The binder covers a largely helical surface of its target, a DUF86 domain-containing protein, where hydrophobic side chains lie among charged ones and a loop runs alongside. It is a 77-residue minibinder that meets this surface mainly through its first and third helices.

Target sequence: MRREYKLFIQDILDSIKEIEEFVGDMDFNEFYSDRKTRSAVVLKIEIIEEATKNIPKEIKAKYKGLPWKNMAGMRDKTSHFYFGIDYKIVWNVIKKRLPEIKSEVENILKEMEKHKRNISCRNGFDKVPNKNKKEKKGKLPP

Starting binder sequence: SDDEEELLRRIRVAIARIMAAIVADVMAADPDDPDAHRELTRLALELLRRARGRDFEAFMRAFMELFSAILRIISRQ

The two are predicted to dock like this:
């Protein structure tokens, strides 16, 4: 997997897992009442912006059209913006959308890992190198 | 390889679809802002279009623009 994708995907998945750990088994009322957890979750949702600051300069030079400066500037305004945040939207993202992203991306990454093993086995001309996942079928190498 | 590129395309499409669902959630929570709705819809459609392509730079640009717009809109109130 190309390095740029690895950095981007890893940051997204790590941030989702951390948010899930912070929230645990809370319901919305517990989440809304827990100021410390609310602040930590919003900060982690902004972690994608932090990760773009840490992207190597060589990669930023390749992708000069990306809004690196605008994304960095959003973090600097974070404490002021938290007073206006709609935490009902944040809660829906945490409970519905983040698990969807994690599940779909992790399943595809697992398929990539099986594909790498099946490429290694393909030398033997074994006719069933990568058949074990129905939804990922048909992605065998030529 | 062609298989690796197809798997990366599936990751891009999955991310783009779920970002578009987040846009729908944001728009439903704030129905009285047609300018925000128009901006988010345009950015979500651009992300979906770039997710089908092979140009990582174009996809990342579309992702970052949509992500920044979502954060701005949910943070203003």
């Amino acid at each position: 997997m190309r390095r740029e994708y690895k950095l981007f995907i890893q940051d997204i998945l790590d941030s989702i897992k951390e948010i899930e750990e912070f929230v645990g088994d809370m319901d919305f009322n517990e989440f809304y009442s827990d100021r410390k957890t609310r602040s930590a979750v919003v900060l982690k949702i902004e972690i994608i912006e932090e990760a773009t600051k840490n992207i190597p300069k060589e990669i930023k030079a390749k992708y000069k059209g990306l809004p690196w400066k605008n994304m960095a500037g959003m973090r600097d305004k974070t404490s002021h913006f938290y007073f206006g945040i709609d935490y009902k939207i944040v809660w829906n993202v945490i409970k519905k959308r983040l698990p969807e992203i994690k599940s779909e991306v992790e399943n595809i990454l697992k398929e990539m890992e099986k594909h790498k093993r099946n490429i290694s086995c393909r030398n033997g001309f074994d006719k069933v190198p990568n058949k074990n996942k129905k939804e990922k079928k048909g992605k065998l190498p030529p | 390889s062609d298989d690796e590129e197809e798997l990366l395309r599936r990751i891009r499409v999955a991310i783009a679809r779920i970002m578009a669902a987040i846009v729908a959630d944001v728009m439903a929570a704030d129905p009285d802002d047609p300018d925000a709705h128009r901006e988010l819809t345009r950015l979500a459609l651009e992300l979906l279009r770039r997710a089908r392509g092979r140009d990582f730079e174009a996809f990342m640009r579309a992702f970052m623009e949509l992500f920044s717009a979502i954060l701005r809109i949910i943070s203003r109130q």

Every effect comes from comparing predicted interfaces, so structures and outcomes alike are computed rather than measured. Each step makes one or two replacements in the parent, the highest-ranking binder up to that point.

## Step 1: Position 71

What does L71->Q do in helix 3?

The modelled interface deteriorates sharply. The leucine only grazes target I45, yet with glutamine the binder has no reliable predicted placement. A polar amide may be poorly suited to this hydrophobic neighbour.

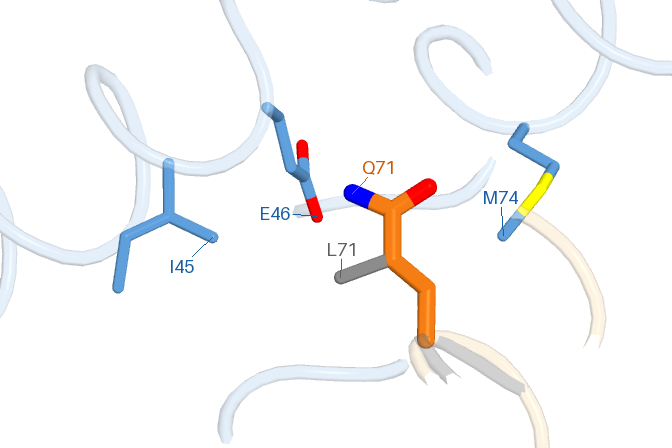
L71->Q laid onto the parent's pose near target I45, E46 and M74, with the old side chain gray, the new one orange and target residues blue. Throughout, dashed lines are the polar contacts of just the one model drawn; a bond that most other predictions lack is treated as absent in the text.

## Step 2: Positions 71 and 75

How does L71->I fare together with S75->L, both in helix 3?

The pair ranks far lower. In the parent, S75 brushes the target loop at F81, G84 and I85; the variant cannot be placed with confidence. Both new side chains are hydrophobic, so shape or bulk may be the trouble, at either position.

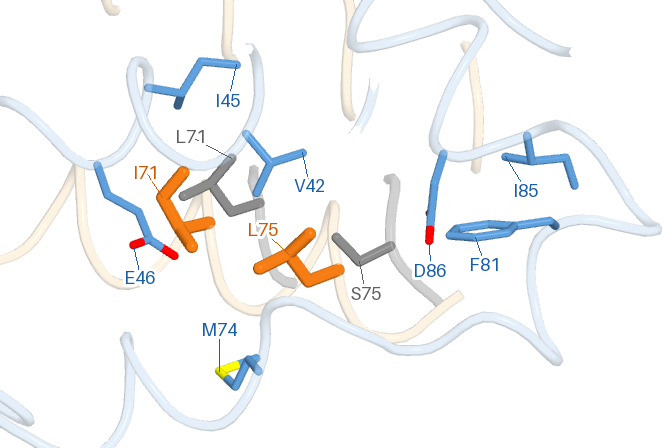
S75->L and L71->I near target V42, I45, F81 and I85.

## Step 3: Position 30

What follows from D30->Y, in the loop after helix 1?

The modelled interface improves greatly, and this variant becomes the parent. The aspartate has no lasting target contact, whereas tyrosine hydrogen-bonds to target D86 and rests against target I89, and the binder shifts. A ring tipped with a hydroxyl plausibly suits both neighbours, while the old negative charge may have repelled D86.

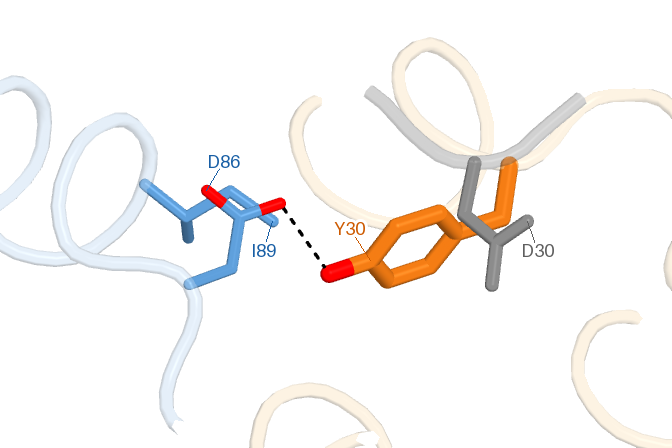
D30->Y beside target D86 and I89.

## Step 4: Positions 56 and 64

What happens when helix 3 takes F56->D and M64->G?

The design ranks higher, and both replacements are carried forward. F56 lies against target E4, Y5 and F8; aspartate keeps Y5 and forms a salt bridge with target R2. Glycine gives up most of the methionine's contact with target T52.

The pose shifts, binder E4 pairs with target K6, and binder L8 and R12 make backbone hydrogen bonds to target Y5 in place of R12's earlier bond. The new charge pairs may explain the gain, but neither replacement can be credited alone.

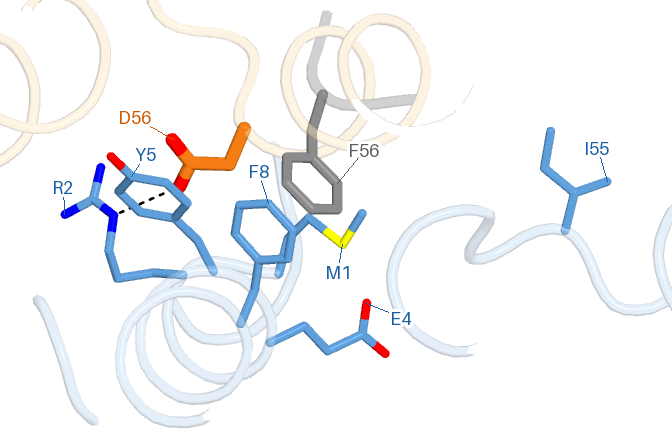
F56->D among target R2, E4, Y5 and F8.

## Step 5: Positions 18 and 76

Where does I18->S in helix 1 rank when joined by R76->E in the tail?

It ranks lower than the parent. I18 touches target R97, E100, I101 and E104, of which serine retains only I101, and position 76 loses a faint contact with target G84. Binder I15 also leaves target V105, and binder R12 loses its backbone bond to target Y5. Either replacement could be responsible.

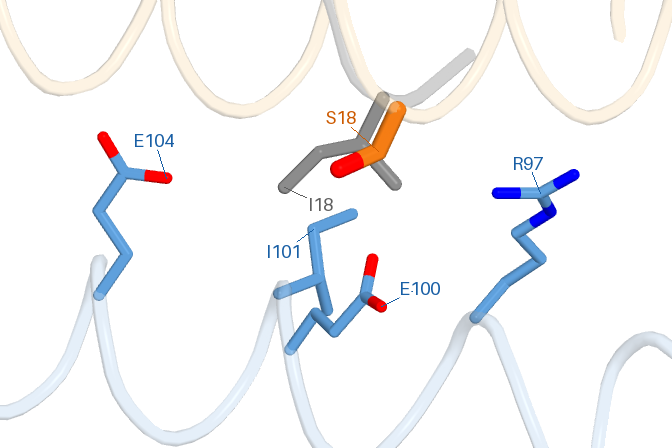
I18->S facing target R97, E100, I101 and E104.

## Step 6: Position 18

And what about I18->E alone?

This ranks far lower, and the prediction settles on no dependable pose. The isoleucine's neighbours include the target's acidic E100 and E104 and hydrophobic I101, so another negative charge is probably unwelcome, despite target R97 nearby.

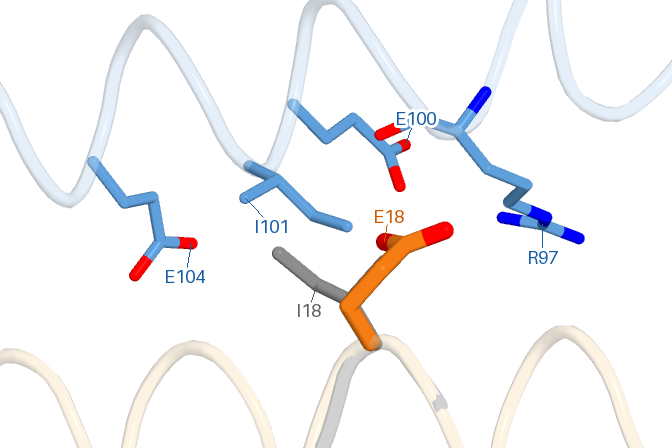
I18->E laid onto the parent's pose by target R97, E100, I101 and E104.

## Step 7: Positions 4 and 77

What comes of E4->H and Q77->L, at opposite ends of the binder?

The modelled interface deteriorates. Histidine meets target M112 but gives up the salt bridge to target K6, while leucine loses the glutamine's light touch on target G84. Both backbone hydrogen bonds to target Y5 also go. The missing charge pair is a plausible cause, though it is not tested separately.

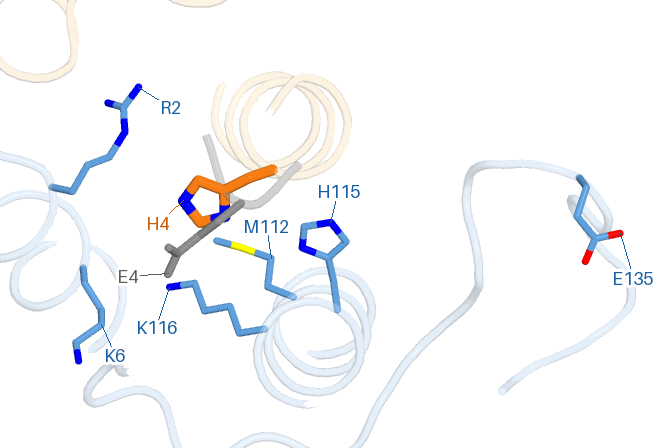
E4->H with target R2, K6, M112 and H115.

## Step 8: Position 18

How does I18->G compare with the parent?

It ranks about the same, and the parent stays. Glycine keeps just a trace of contact with target I101. Binder I15 parts from target V105, and the bonds from binder R12 to target Y5 and binder R17 to target E104 disappear. These losses do not explain the level result, but it suggests that a smaller side chain alone does not account for step 5.

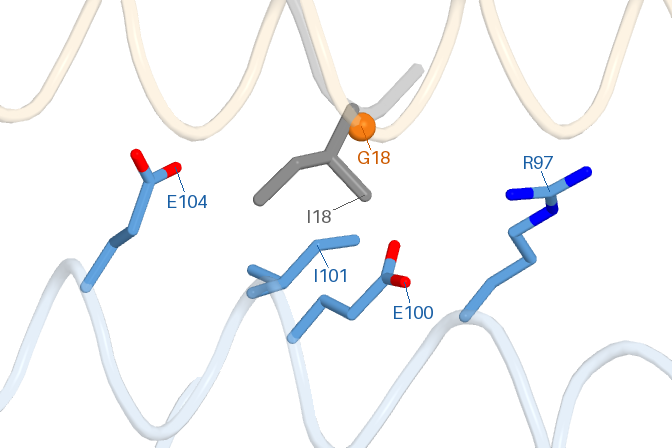
I18->G opposite target R97, E100, I101 and E104.

## Step 9: Positions 30 and 57

What is the effect of Y30->R in the loop with E57->R in helix 3?

The ranking holds about level, and neither is kept. R30 loses the tyrosine's hydrogen bond to target D86 and its contact with target I89. Meanwhile, position 57 trades contact with target M1 for a salt bridge to target E4, and binder L71 reaches target Y82. Gains and losses may be cancelling.

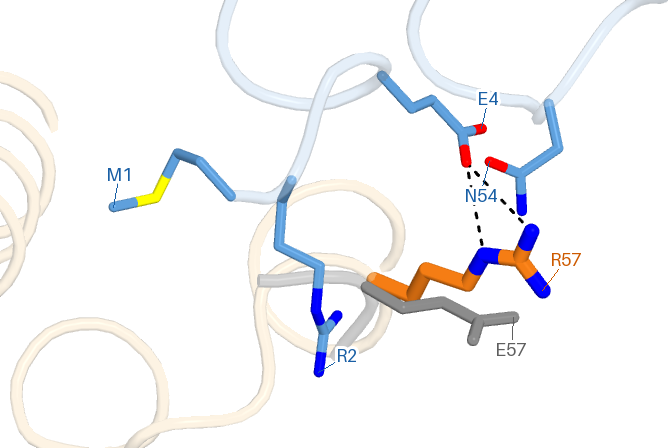
E57->R near target M1, R2, E4 and N54.

## Step 10: Positions 18 and 67

What if I18->G is combined with F67->L in helix 3?

The modelled interface improves, making this the new parent. Leucine sits against the same target residues as phenylalanine: I45, I48 and E49. G18 again sheds most of the isoleucine's contacts, and the backbone bonds to target Y5 lapse, while binder D56 adds packing against target R2.

Since I18->G alone changes little, F67->L probably supplies the gain. The smaller, more flexible side chain may fit this patch better, although its unchanged partners cannot confirm that.

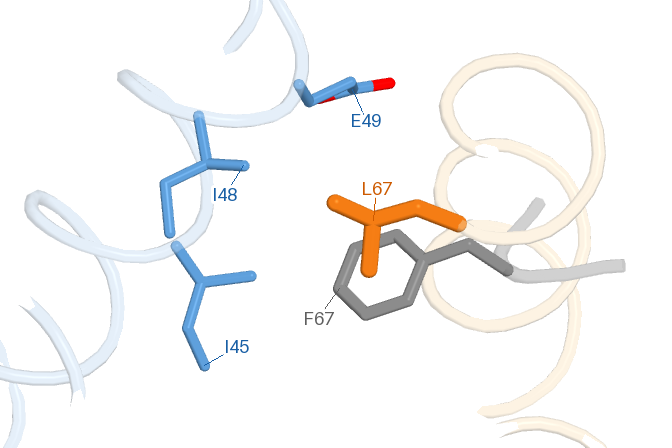
F67->L against target I45, I48 and E49.

## Step 11: Positions 67 and 72

How does helix 3 respond to L67->F with R72->Q?

The variant ranks lower. Phenylalanine again meets target I45, I48 and E49, and position 72 loses a glancing contact with target Y82. Binder F59 gains target F8, but binder L8 leaves target K6 and binder R17 loses its salt bridge to target E104. This agrees with a preference for leucine at 67, though R72->Q may contribute.

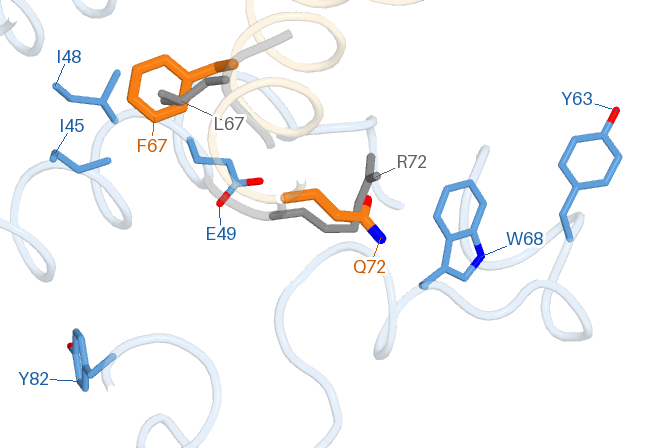
L67->F and R72->Q with target I45, I48, E49 and Y82.

## Step 12: Positions 67 and 68

What do the adjacent replacements L67->H and S68->N bring?

The modelled interface deteriorates severely, leaving the binder's placement uncertain. In the parent, L67 covers target I45 and I48, and S68 hydrogen-bonds to target E49. A polar ring may suit the isoleucines poorly, or asparagine may disturb the hydrogen bond.

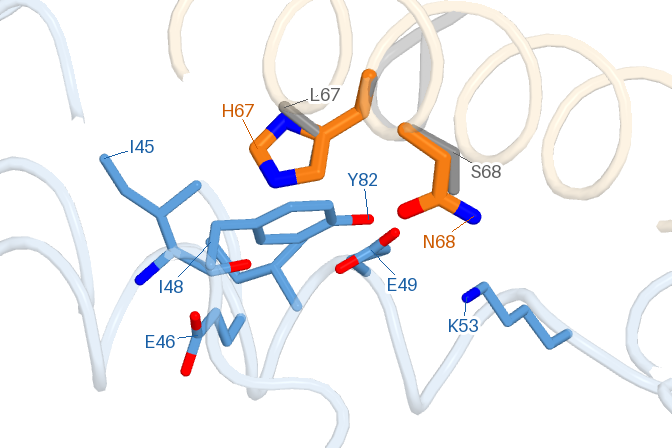
L67->H and S68->N laid onto the parent's pose near target I45, I48, E49 and K53.

## Step 13: Positions 68 and 75

What happens to the ranking with S68->R and S75->Y?

It falls far lower. R68 replaces the serine's hydrogen bond to target E49 with a salt bridge, but comes close to the positive target K53. Y75 exchanges light contact along target residues 82 to 85 for packing against target V42 and I85 and a hydrogen bond to target E46. Repulsion or the bulk of either side chain may outweigh these added contacts.

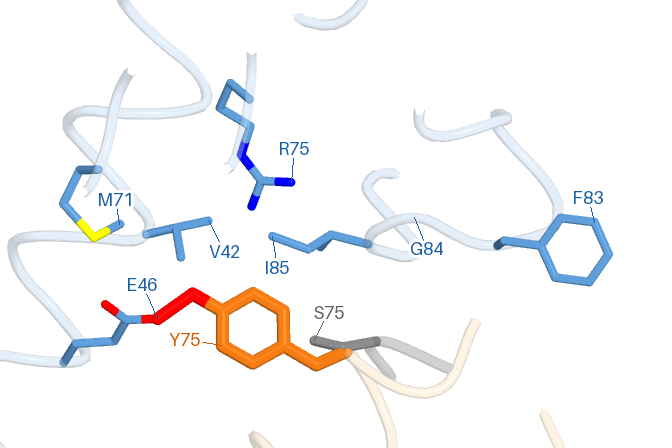
S75->Y among target V42, E46, G84 and I85.

## Step 14: Positions 3 and 60

How do D3->E in helix 1 and M60->Q in helix 3 fare?

The modelled interface is about as good as before, and the parent is retained. Position 3 moves its slight contact from target V128 and K131 to target H115. Glutamine stays on target F8 and swaps target Y5 for T52, suggesting that its carbon stem can stand in for methionine.

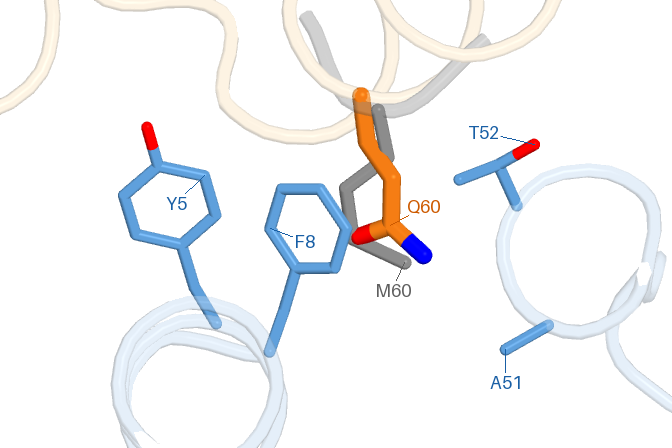
M60->Q beside target Y5, F8 and T52.

## Step 15: Position 60

And M60->R on its own?

The rank is essentially unchanged, so the parent keeps methionine. Arginine likewise leaves target Y5 and lies along target F8 and T52. This site seems to accept a long, flexible side chain whether its tip is nonpolar, polar or positive.

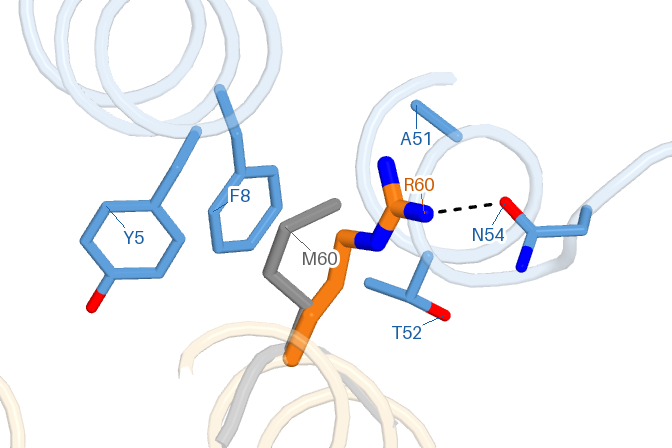
M60->R beside target Y5, F8, T52 and N54.

## Step 16: Position 3

What does D3->M do near the start of helix 1?

It ranks far lower, with no trustworthy pose. The aspartate only skims target V128 and K131, so its contacts do not explain so large a drop. Since glutamate is tolerated in step 14, negative charge may matter here, perhaps by stabilising the beginning of the helix.

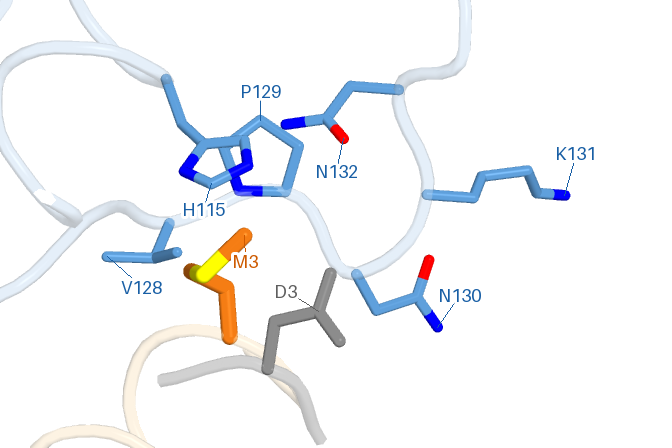
D3->M laid onto the parent's pose near target H115, V128 and K131.

## Step 17: Position 71

How does L71->Q behave in the present parent?

The modelled interface again deteriorates steeply. L71 now nestles against target I45 and Y82, and with glutamine no convincing arrangement emerges. The same result in two backgrounds supports a need for a hydrophobic side chain here.

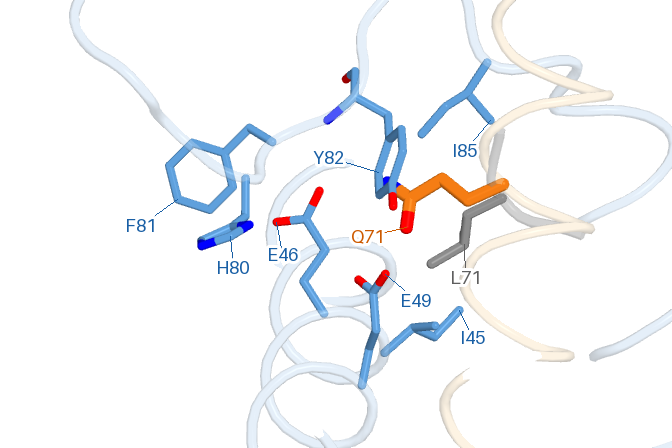
L71->Q laid onto the parent's pose among target I45, E49, Y82 and I85.

## Step 18: Positions 56 and 75

What results from D56->E together with S75->E?

The design ranks far below the parent. Position 56 loses its salt bridge to target R2 and its contact with target Y5, while E75 meets target H80 in a shifted pose. Every larger residue tried at 75 accompanies a steep fall, which hints at limited room beside the target loop, but each comes with a second replacement.

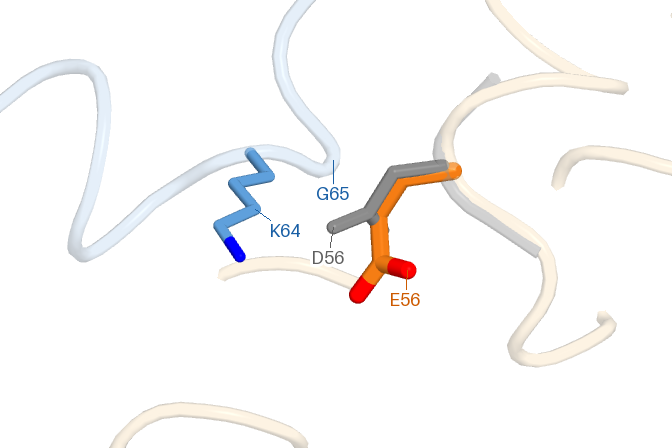
D56->E with the old binder laid onto the new pose, near target K64 and G65.

## The overall best design

Which binder ranks highest?

It is the parent from step 10, which carries I18->G, D30->Y, F56->D, M64->G and F67->L. It ranks far higher than the start, and its interface is predicted with confidence.

Final binder sequence: SDDEEELLRRIRVAIARGMAAIVADVMAAYPDDPDAHRELTRLALELLRRARGRDDEAFMRAFGELLSAILRIISRQ

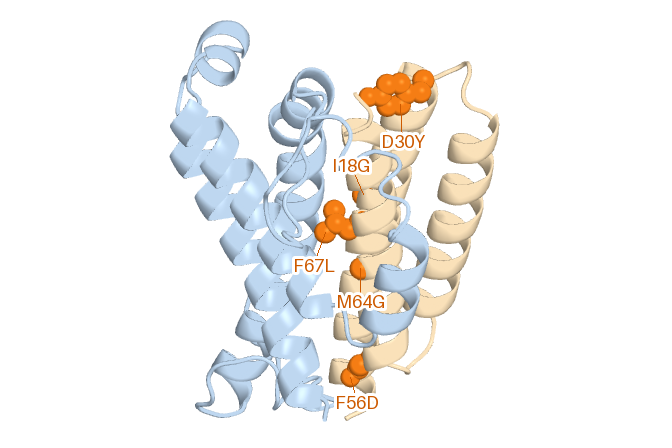
The whole final complex, with the target pale blue, the binder pale orange and side chains that differ from the start as orange spheres.

## What does this target want from a binder?

Along helix 3, the predictions favor leucine at binder positions 67 and 71, against target I45, I48 and Y82. Nearby, binder F63 covers target F8, I12 and I48, and binder S68 hydrogen-bonds to target E49. Helix 1 contributes hydrophobic L7, I11 and I22, along with salt bridges from R10, R17 and D25 to target E111, E104 and R97, although these six binder positions and F63 are never varied.

Around that core, the predictions favor tyrosine at binder position 30, beside target D86 and I89. They also appear to favor glutamate at 4 and aspartate at 56, facing target K6 and R2, and an acidic residue at 3. Binder position 60 accepts several long side chains, and 18 and 64 tolerate glycine.

They disfavor glutamine at 71, glutamate at 18 and methionine at 3. On the less certain evidence of paired replacements, they also argue against histidine at 67 and against enlarging the serines at 68 and 75, even where that adds contacts.